# Redesigning a minibinder for an arthropod cathepsin S-like protein

The target is a cathepsin S-like protein from Arthropoda, possibly a single domain of it.

Target sequence: MNLKKPAFYWKTPLTLKSIGNSFHEGSCRYKQEHSAGTLSRYVEVKQTEEALREAVSSVGPVATLFDATHWSIQHYQSGIYYEPACSSNVNHAVLIVGYGSDDDGQDYWIAKNSWGAAWGDQGYFKTARNRGNHCAVASWASYPVV

Starting binder: STEIYLYIIKPNGLIFKIRFELKGPDDPDAPYAKAILTTLIQDLKDPSKTIREVIDFEYRRRPR

In silico complex, binder last:
């Protein structure tokens, strides 16, 4: 019997759906939040994988950027994504919803992608954790303060 | 009510405009509320191209 830590994850969001584009920069309630005197409406996570783990564990899902410039991510189906050419050349945003370790002790992040439920593992993927900030997963992490 | 948070990150010659849309409670006792993460991605060298990425998620609400 393999001994391993339980995977930690937050409740997943609703099924991704196509949303009509009504988004505008600075629109909606921007002035209202500012006039309420609250300027610390988000936190930028310290740029280490341990800080990201602490944030995911204590706060909930954390948005981050990711180097998805390599074709290998497009074909991801299961397992822990590891791309030897991955770098800090981020071009993509993902949501970190959890983390864990597999039976061989390989650490991973659990991320929700924006490419629909047909991609990956029902729209999710595992990516290497504690392997040199793989794909810059911990470099631009943030979450809203609610 | 809905709260929207916006900020910009500019790594590696790209512009990332991050938008958290937090759907406030219809039920103030609900332990979780819905949220939308929208990211607009533009290349500084070609800002006419914009990629839109959308992720729905839930976040834990503070207890009342």

Every structure and outcome here comes from computation, and none from measurement.

## 1. Thr2Trp/Lys34Trp/Arg52Ile

With the starting binder as the reference, Thr2Trp/Lys34Trp/Arg52Ile sharply lowers predicted affinity. Binder Arg52 normally donates a hydrogen bond to the backbone of target Ile19, which isoleucine's side chain cannot do. The bulky tryptophans replace residues with little or no target contact. The mutant cannot be placed reliably, so the cause stays open.

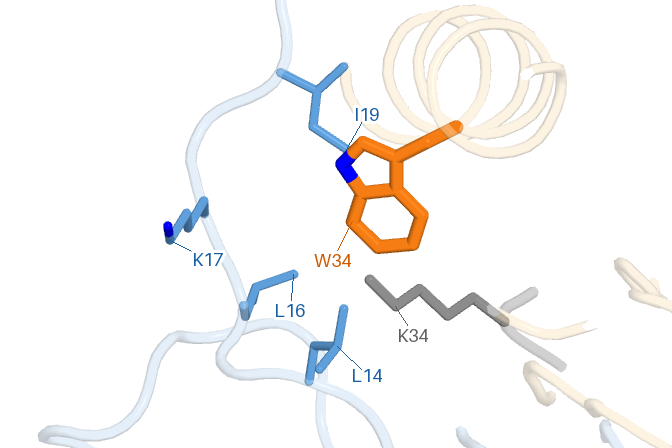
Lys34Trp, overlaid on the reference pose near target Leu14, Leu16 and Ile19, with the old side chain gray, the new one orange and target residues blue. Only one of the repeated predictions is pictured each time, with dashes for its possible hydrogen bonds; the text counts only contacts that most of the models share.

## 2. Ser1Ala/Phe20Met/Phe57Ile

If you make Ser1Ala/Phe20Met/Phe57Ile, predicted binding drops steeply. Ser1 has no lasting contact, but Phe20 rests on target Ala63, Tyr143 and Pro144, and Phe57 on target Pro61 and Leu95. No dependable pose emerges. Both replacements are hydrophobic, so these patches may need the broad face of a ring.

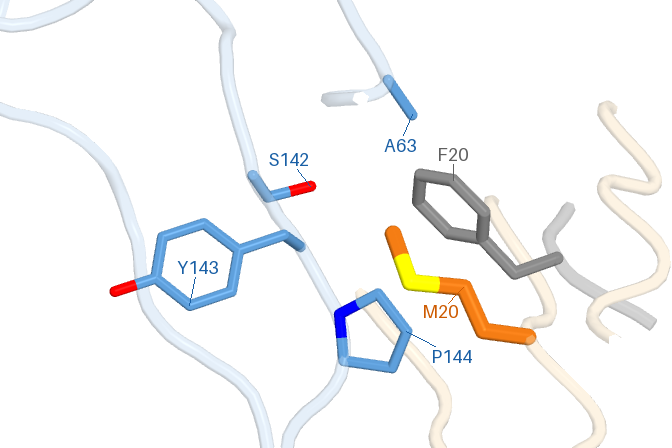
Phe20Met beside target Ala63, Tyr143 and Pro144.

## 3. Lys23Phe/Lys34Pro/Glu53Gln

With Lys23Phe/Lys34Pro/Glu53Gln, the modelled association seems to improve. Gln53 keeps the glutamate's hydrogen bonds to target His92 and the Ala93 backbone, adds one to target Ser114, and packs against Ala93. An amide both donates and accepts hydrogen bonds, which may suit this polar spot. The binder's new Phe23 and Pro34 make no steady contact.

The binder also shifts: its Ile4 and Leu6 meet target Tyr42, while its Tyr7 lets go of target Tyr42 and Ser142. No single substitution can claim the gain, and all three enter the new reference.

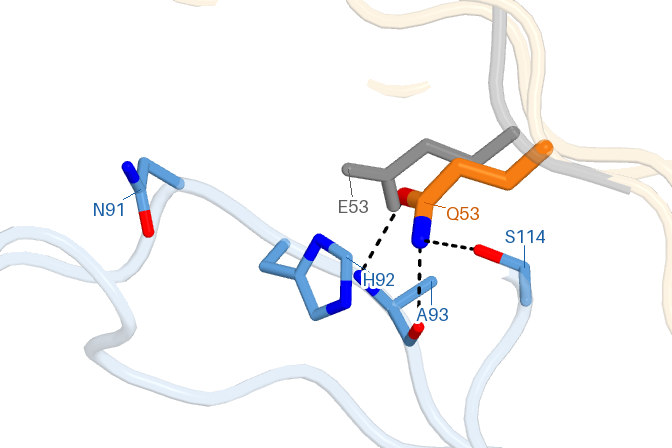
Glu53Gln among target His92, Ala93 and Ser114.

## 4. Glu3Lys/Ile36Tyr/Ile55Leu

Provided Glu3Lys/Ile36Tyr/Ile55Leu is present, the binder's hold is expected to loosen. Lys3 only grazes target Lys31 and Glu33, while Tyr36 gains packing on target Ile19. Leu55 keeps the isoleucine's contacts with target Val94, Lys112, Asn113 and Ser114 but loses Leu95. Leucine branches farther from the backbone and may fit this site less well. The reference stays.

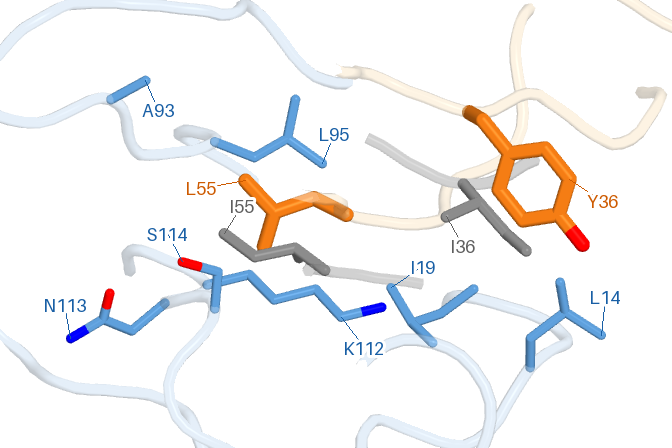
Ile55Leu and Ile36Tyr with target Ile19, Leu95, Lys112 and Ser114.

## 5. Ile4Val/Ile18Met/Arg19Met

Against the reference, Ile4Val/Ile18Met/Arg19Met greatly reduces predicted affinity. Ile4 sits against target Arg41, Tyr42 and Pro144, and valine offers them one carbon less. Arg19 lies on target Phe23, which Ile18 merely brushes. Trimming these contacts could matter, but the mutant's position is too uncertain to tell.

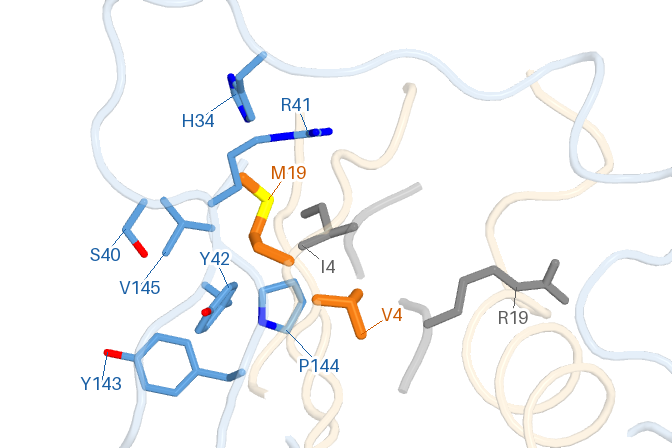
Arg19Met and Ile4Val, overlaid on the reference pose, with target Arg41, Tyr42 and Pro144.

## 6. Leu6Ala/Ile41Lys/Ile55Leu

Make Leu6Ala/Ile41Lys/Ile55Leu, and computed binding goes far down. The short Ala6 gives up leucine's packing on target Tyr42, and Lys41 only skims target Asn91. The binder moves, leaving Leu55 in faint contact with target Ala93 and Ser114, and binder Phe16 separated from target Val90. Leu55 again accompanies a loss, which suggests a preference for isoleucine, though it is never tested alone.

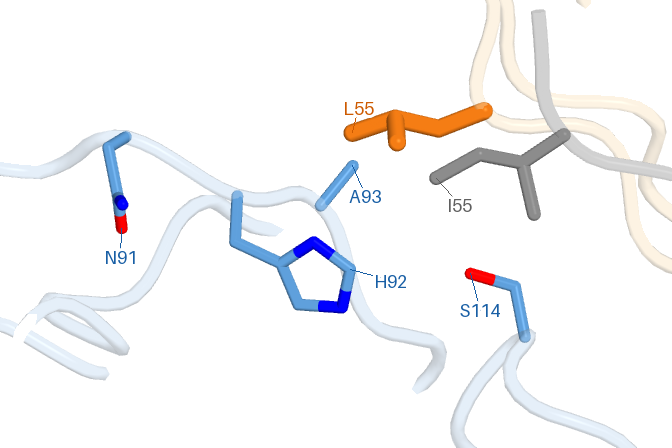
Ile55Leu near target Ala93 and Ser114, with the reference binder overlaid on the new pose.

## 7. Glu21Asp/Phe23Leu/Phe57Ser

With Glu21Asp/Phe23Leu/Phe57Ser, the predicted association deteriorates badly, and no trustworthy complex forms. Binder positions 21 and 23 have no stable target contact in the reference. Phe57, however, covers target Thr12, Pro61 and Leu95. A small, polar serine could hardly cover that mostly nonpolar surface, making it the likeliest cause.

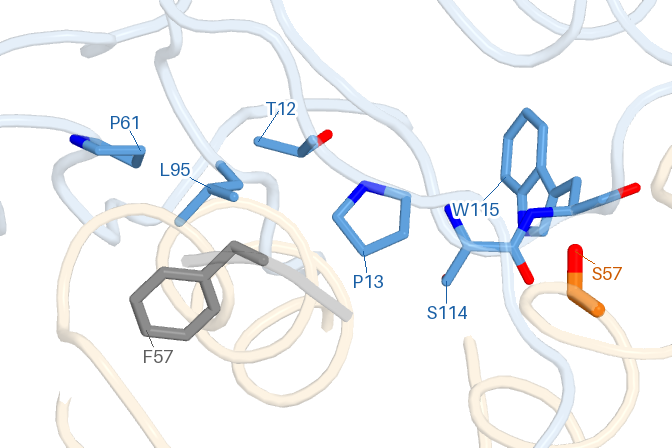
Phe57Ser, overlaid on the reference pose, near target Thr12, Pro61 and Leu95.

## 8. Phe16Leu/Arg19Asp/Leu40Val

Provided the binder carries Phe16Leu/Arg19Asp/Leu40Val, its modelled hold weakens severely. Phe16 spans target Leu65, Val90 and Asn91, while Arg19 and Leu40 both lean on target Phe23. Every replacement is smaller, and aspartate also reverses a charge. Lost packing is a reasonable guess, with no reliable pose to confirm it.

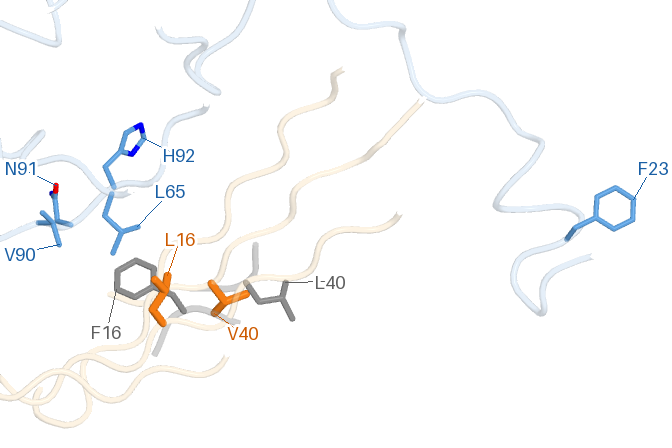
Phe16Leu and Leu40Val with target Phe23, Leu65, Val90 and Asn91.

## 9. Glu3Val/Leu40Ile/Gln53His

Relative to the reference, Glu3Val/Leu40Ile/Gln53His cuts predicted affinity heavily. His53 still touches target His92 and Ser114, but all the glutamine's hydrogen bonds are gone, perhaps because a rigid ring cannot place its polar atoms in the same spots. Ile40 loses target Phe23, and Val3 makes only a glancing contact with target Ser40.

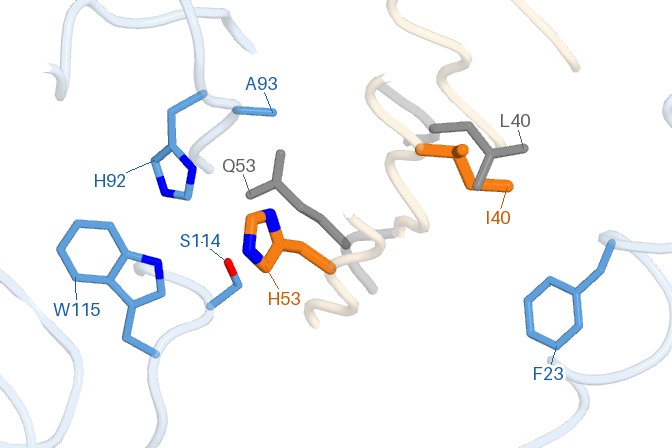
Gln53His and Leu40Ile with target Phe23, His92, Ala93 and Ser114.

## 10. Arg19Leu/Ile41Val/Val54Ile

If you introduce Arg19Leu/Ile41Val/Val54Ile, predicted binding falls a long way. The pose shifts and Leu19 no longer rests on target Phe23, suggesting that arginine's long, flat-tipped side chain suits that ring. Binder positions 41 and 54 remain marginal, near target Asn91 and Ser114 respectively. These modest changes do not fully explain so large a drop.

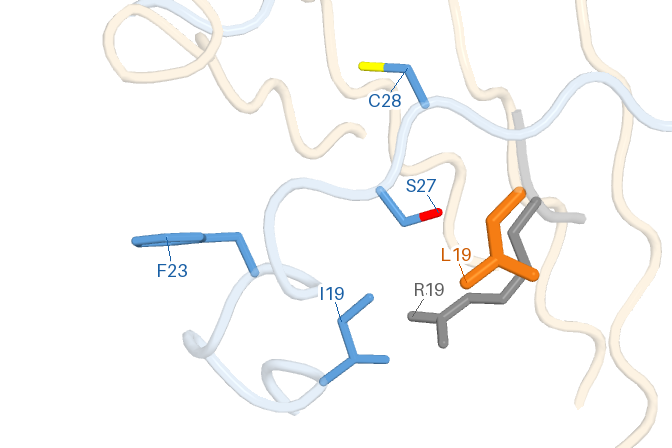
Arg19Leu near target Ile19 and Phe23.

## 11. Glu21Met/Gln53Glu/Asp56Asn

With Glu21Met/Gln53Glu/Asp56Asn, the computed association looks much poorer, and the binder finds no convincing placement. Restoring Glu53 removes the amide that bonds to target Ser114, but the starting binder docks with glutamate there, so that is probably not the whole story. Asp56 bonds to target Lys112 through its backbone, which asparagine shares, and Glu21 has no regular partner. The contacts leave this result largely unexplained.

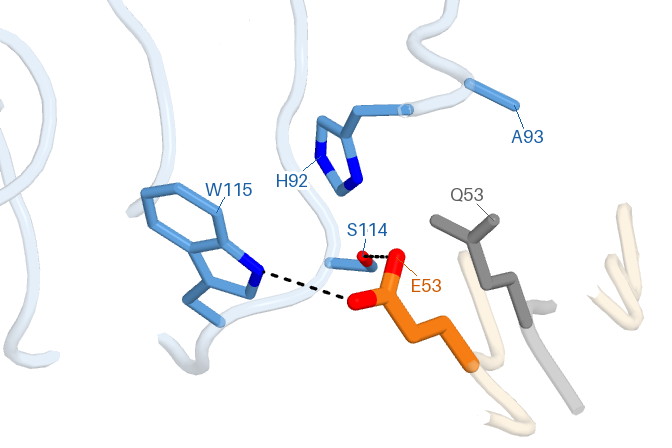
Gln53Glu beside target His92, Ala93 and Ser114.

## 12. Ile8Trp/Leu22Gln/Arg60Leu

Once Ile8Trp/Leu22Gln/Arg60Leu is present, the binder's hold is predicted to loosen drastically. Ile8 nestles against target Leu65 and Trp140, where tryptophan may be too large. Gln22 puts a polar group where leucine meets target Pro144 and Val146. Arg60 has only light contact with target Ser58 and Val59. Without a credible mutant pose, crowding and polarity remain conjectures.

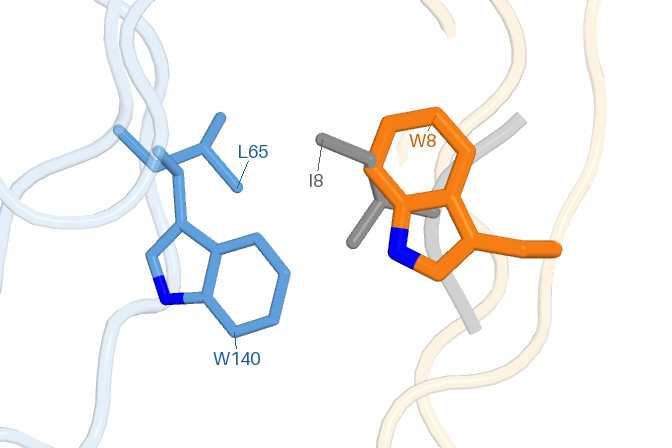
Ile8Trp, overlaid on the reference pose, beside target Leu65 and Trp140.

## 13. Phe20Leu/Leu40Phe/Gln53Arg

Taking the reference as the baseline, Phe20Leu/Leu40Phe/Gln53Arg lowers predicted affinity by a wide margin. In a shifted pose, Leu20 keeps target Pro144 but loses Ala63 and Tyr143, and Phe40 fails to engage target Phe23. Arg53 forfeits glutamine's hydrogen bonds and just brushes target Ser114 and Trp115. Hydrogen-bonding groups seem to help here only if length and geometry also fit.

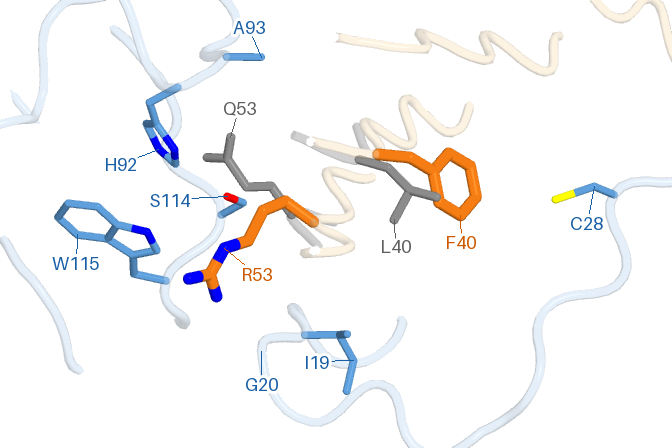
Gln53Arg and Leu40Phe with target Ile19, His92, Ser114 and Trp115.

## 14. Leu22Tyr/Ile36Asn/Arg60Asn

If you make Leu22Tyr/Ile36Asn/Arg60Asn, modelled binding goes down sharply, and the docking is unresolved. Tyrosine may be too bulky or polar for leucine's place against target Pro144 and Val146. Ile36 and Arg60 contribute little direct contact, although swapping a strand's isoleucine for asparagine could unsettle the binder itself.

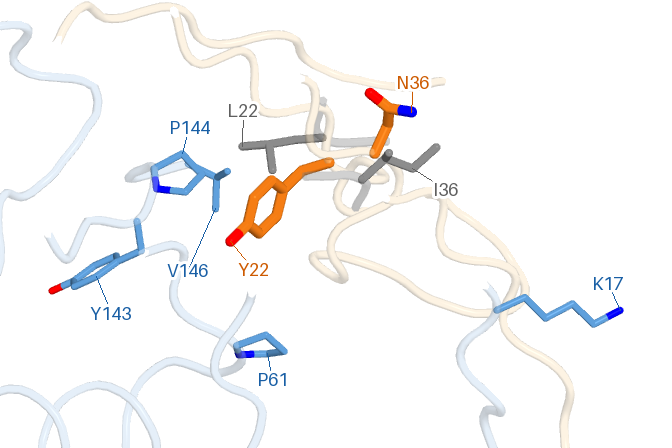
Leu22Tyr and Ile36Asn with target Lys17, Pro144 and Val146.

## 15. Leu6Phe/Lys10Phe/Tyr59Val

With Leu6Phe/Lys10Phe/Tyr59Val, the predicted association suffers greatly. All three positions touch the target in the reference: Leu6 at Tyr42, Lys10 at Val90 and Trp140, and Tyr59 at Val146. Two flexible side chains become stiff rings while an existing ring is removed. Any of these could spoil the fit, and no clear pose is available to distinguish them.

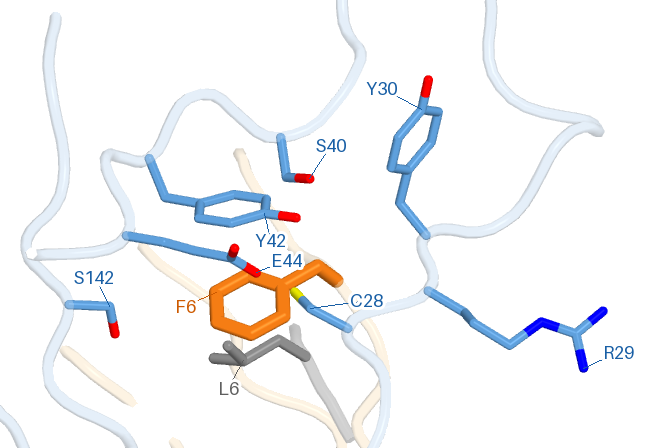
Leu6Phe near target Tyr30, Ser40 and Tyr42.

## 16. Glu3Phe/Leu14Asn/Ile18Thr

Provided Glu3Phe/Leu14Asn/Ile18Thr is in place, the binder's hold is expected to slacken greatly. Binder Leu14 packs against target Asn91, Ile18 grazes target Phe23, and Glu3 has no persistent contact. Making two hydrophobic residues on one strand polar might cost packing or stability, but the complex is too poorly defined to show it.

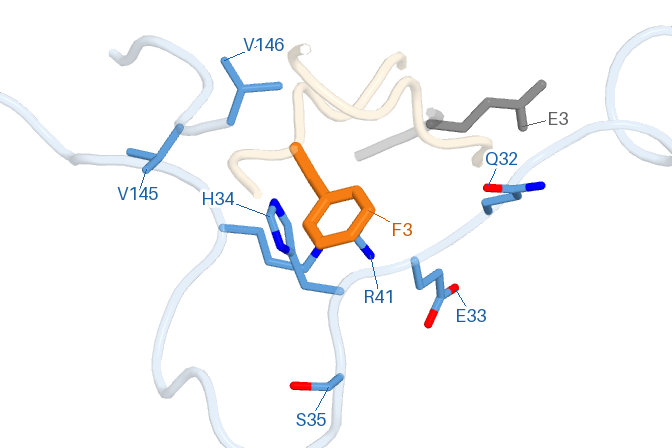
Glu3Phe, overlaid on the reference pose, near target Arg41, Val145 and Val146.

## 17. Glu3Tyr/Tyr5Ala/Pro11Ala

Compared with the reference, Glu3Tyr/Tyr5Ala/Pro11Ala raises predicted affinity. Tyr3 settles on target Val146, position 5 moves from target Phe23 to Pro144, and Ala11 reaches target Trp140. As the pose shifts, binder Ile4 and Leu6 leave target Tyr42, while binder Tyr7 regains it, along with a hydrogen bond to target Ser142.

Removing a bulky ring and a proline may let the first strand seat differently. The previous mutant also has a ring at position 3, so that alone is no guarantee. All three substitutions are kept.

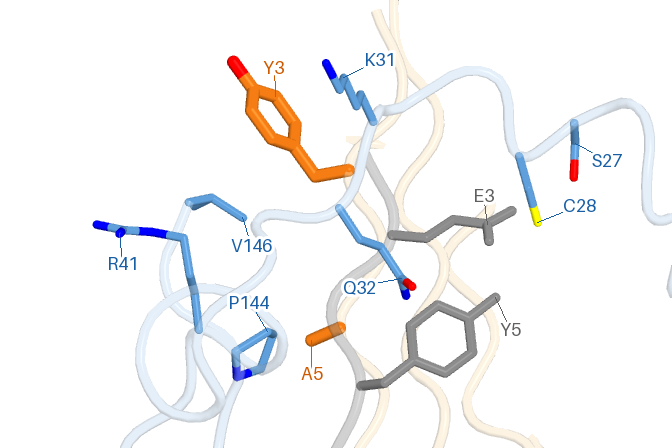
Tyr5Ala and Glu3Tyr with target Arg41, Pro144 and Val146.

## What the predictions favor

The best design is mutant 17, which carries Glu3Tyr/Tyr5Ala/Pro11Ala/Lys23Phe/Lys34Pro/Glu53Gln. Its interface is modelled with confidence, and it is predicted to bind far better than the starting binder.

Final binder: STYIALYIIKANGLIFKIRFELFGPDDPDAPYAPAILTTLIQDLKDPSKTIRQVIDFEYRRRPR

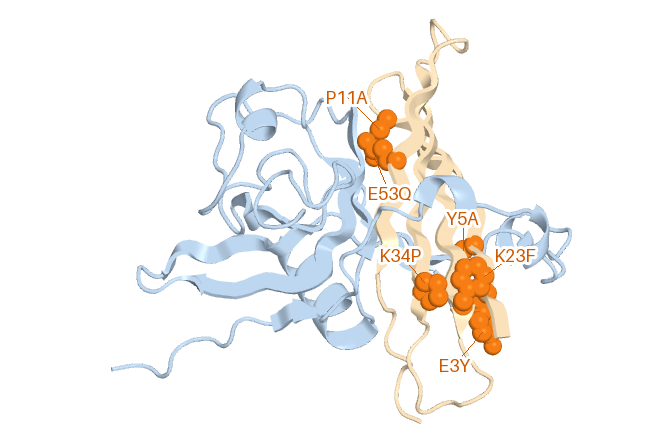
The whole final complex, with the target pale blue, the binder pale orange and side chains that differ from the start as orange spheres.

Because substitutions always come in groups, preferences at single positions are inferences. The predictions favor aromatic rings at binder position 16 for target Leu65 and Val90, at 20 for target Ala63 and Pro144, and at 57 for target Pro61 and Leu95. They also favor isoleucine at 55, against target Val94, Leu95 and Lys112 through Ser114, and arginine at 19, against target Phe23.

The main polar anchor is binder Gln53, bonded to target His92 and the Ala93 backbone, with a backbone bond from binder Asp56 to target Lys112 nearby. Along the first strand, the favored combination is tyrosine at 3 and 7, small alanines at 5 and 11, and Ile9 against target Leu65 and Trp140.

The predictions argue against removing the central phenylalanine rings, putting histidine or arginine at 53, or making packed hydrophobic positions polar. Even swapping leucine and isoleucine deserves caution, since this target appears to care about side-chain shape as well as hydrophobicity.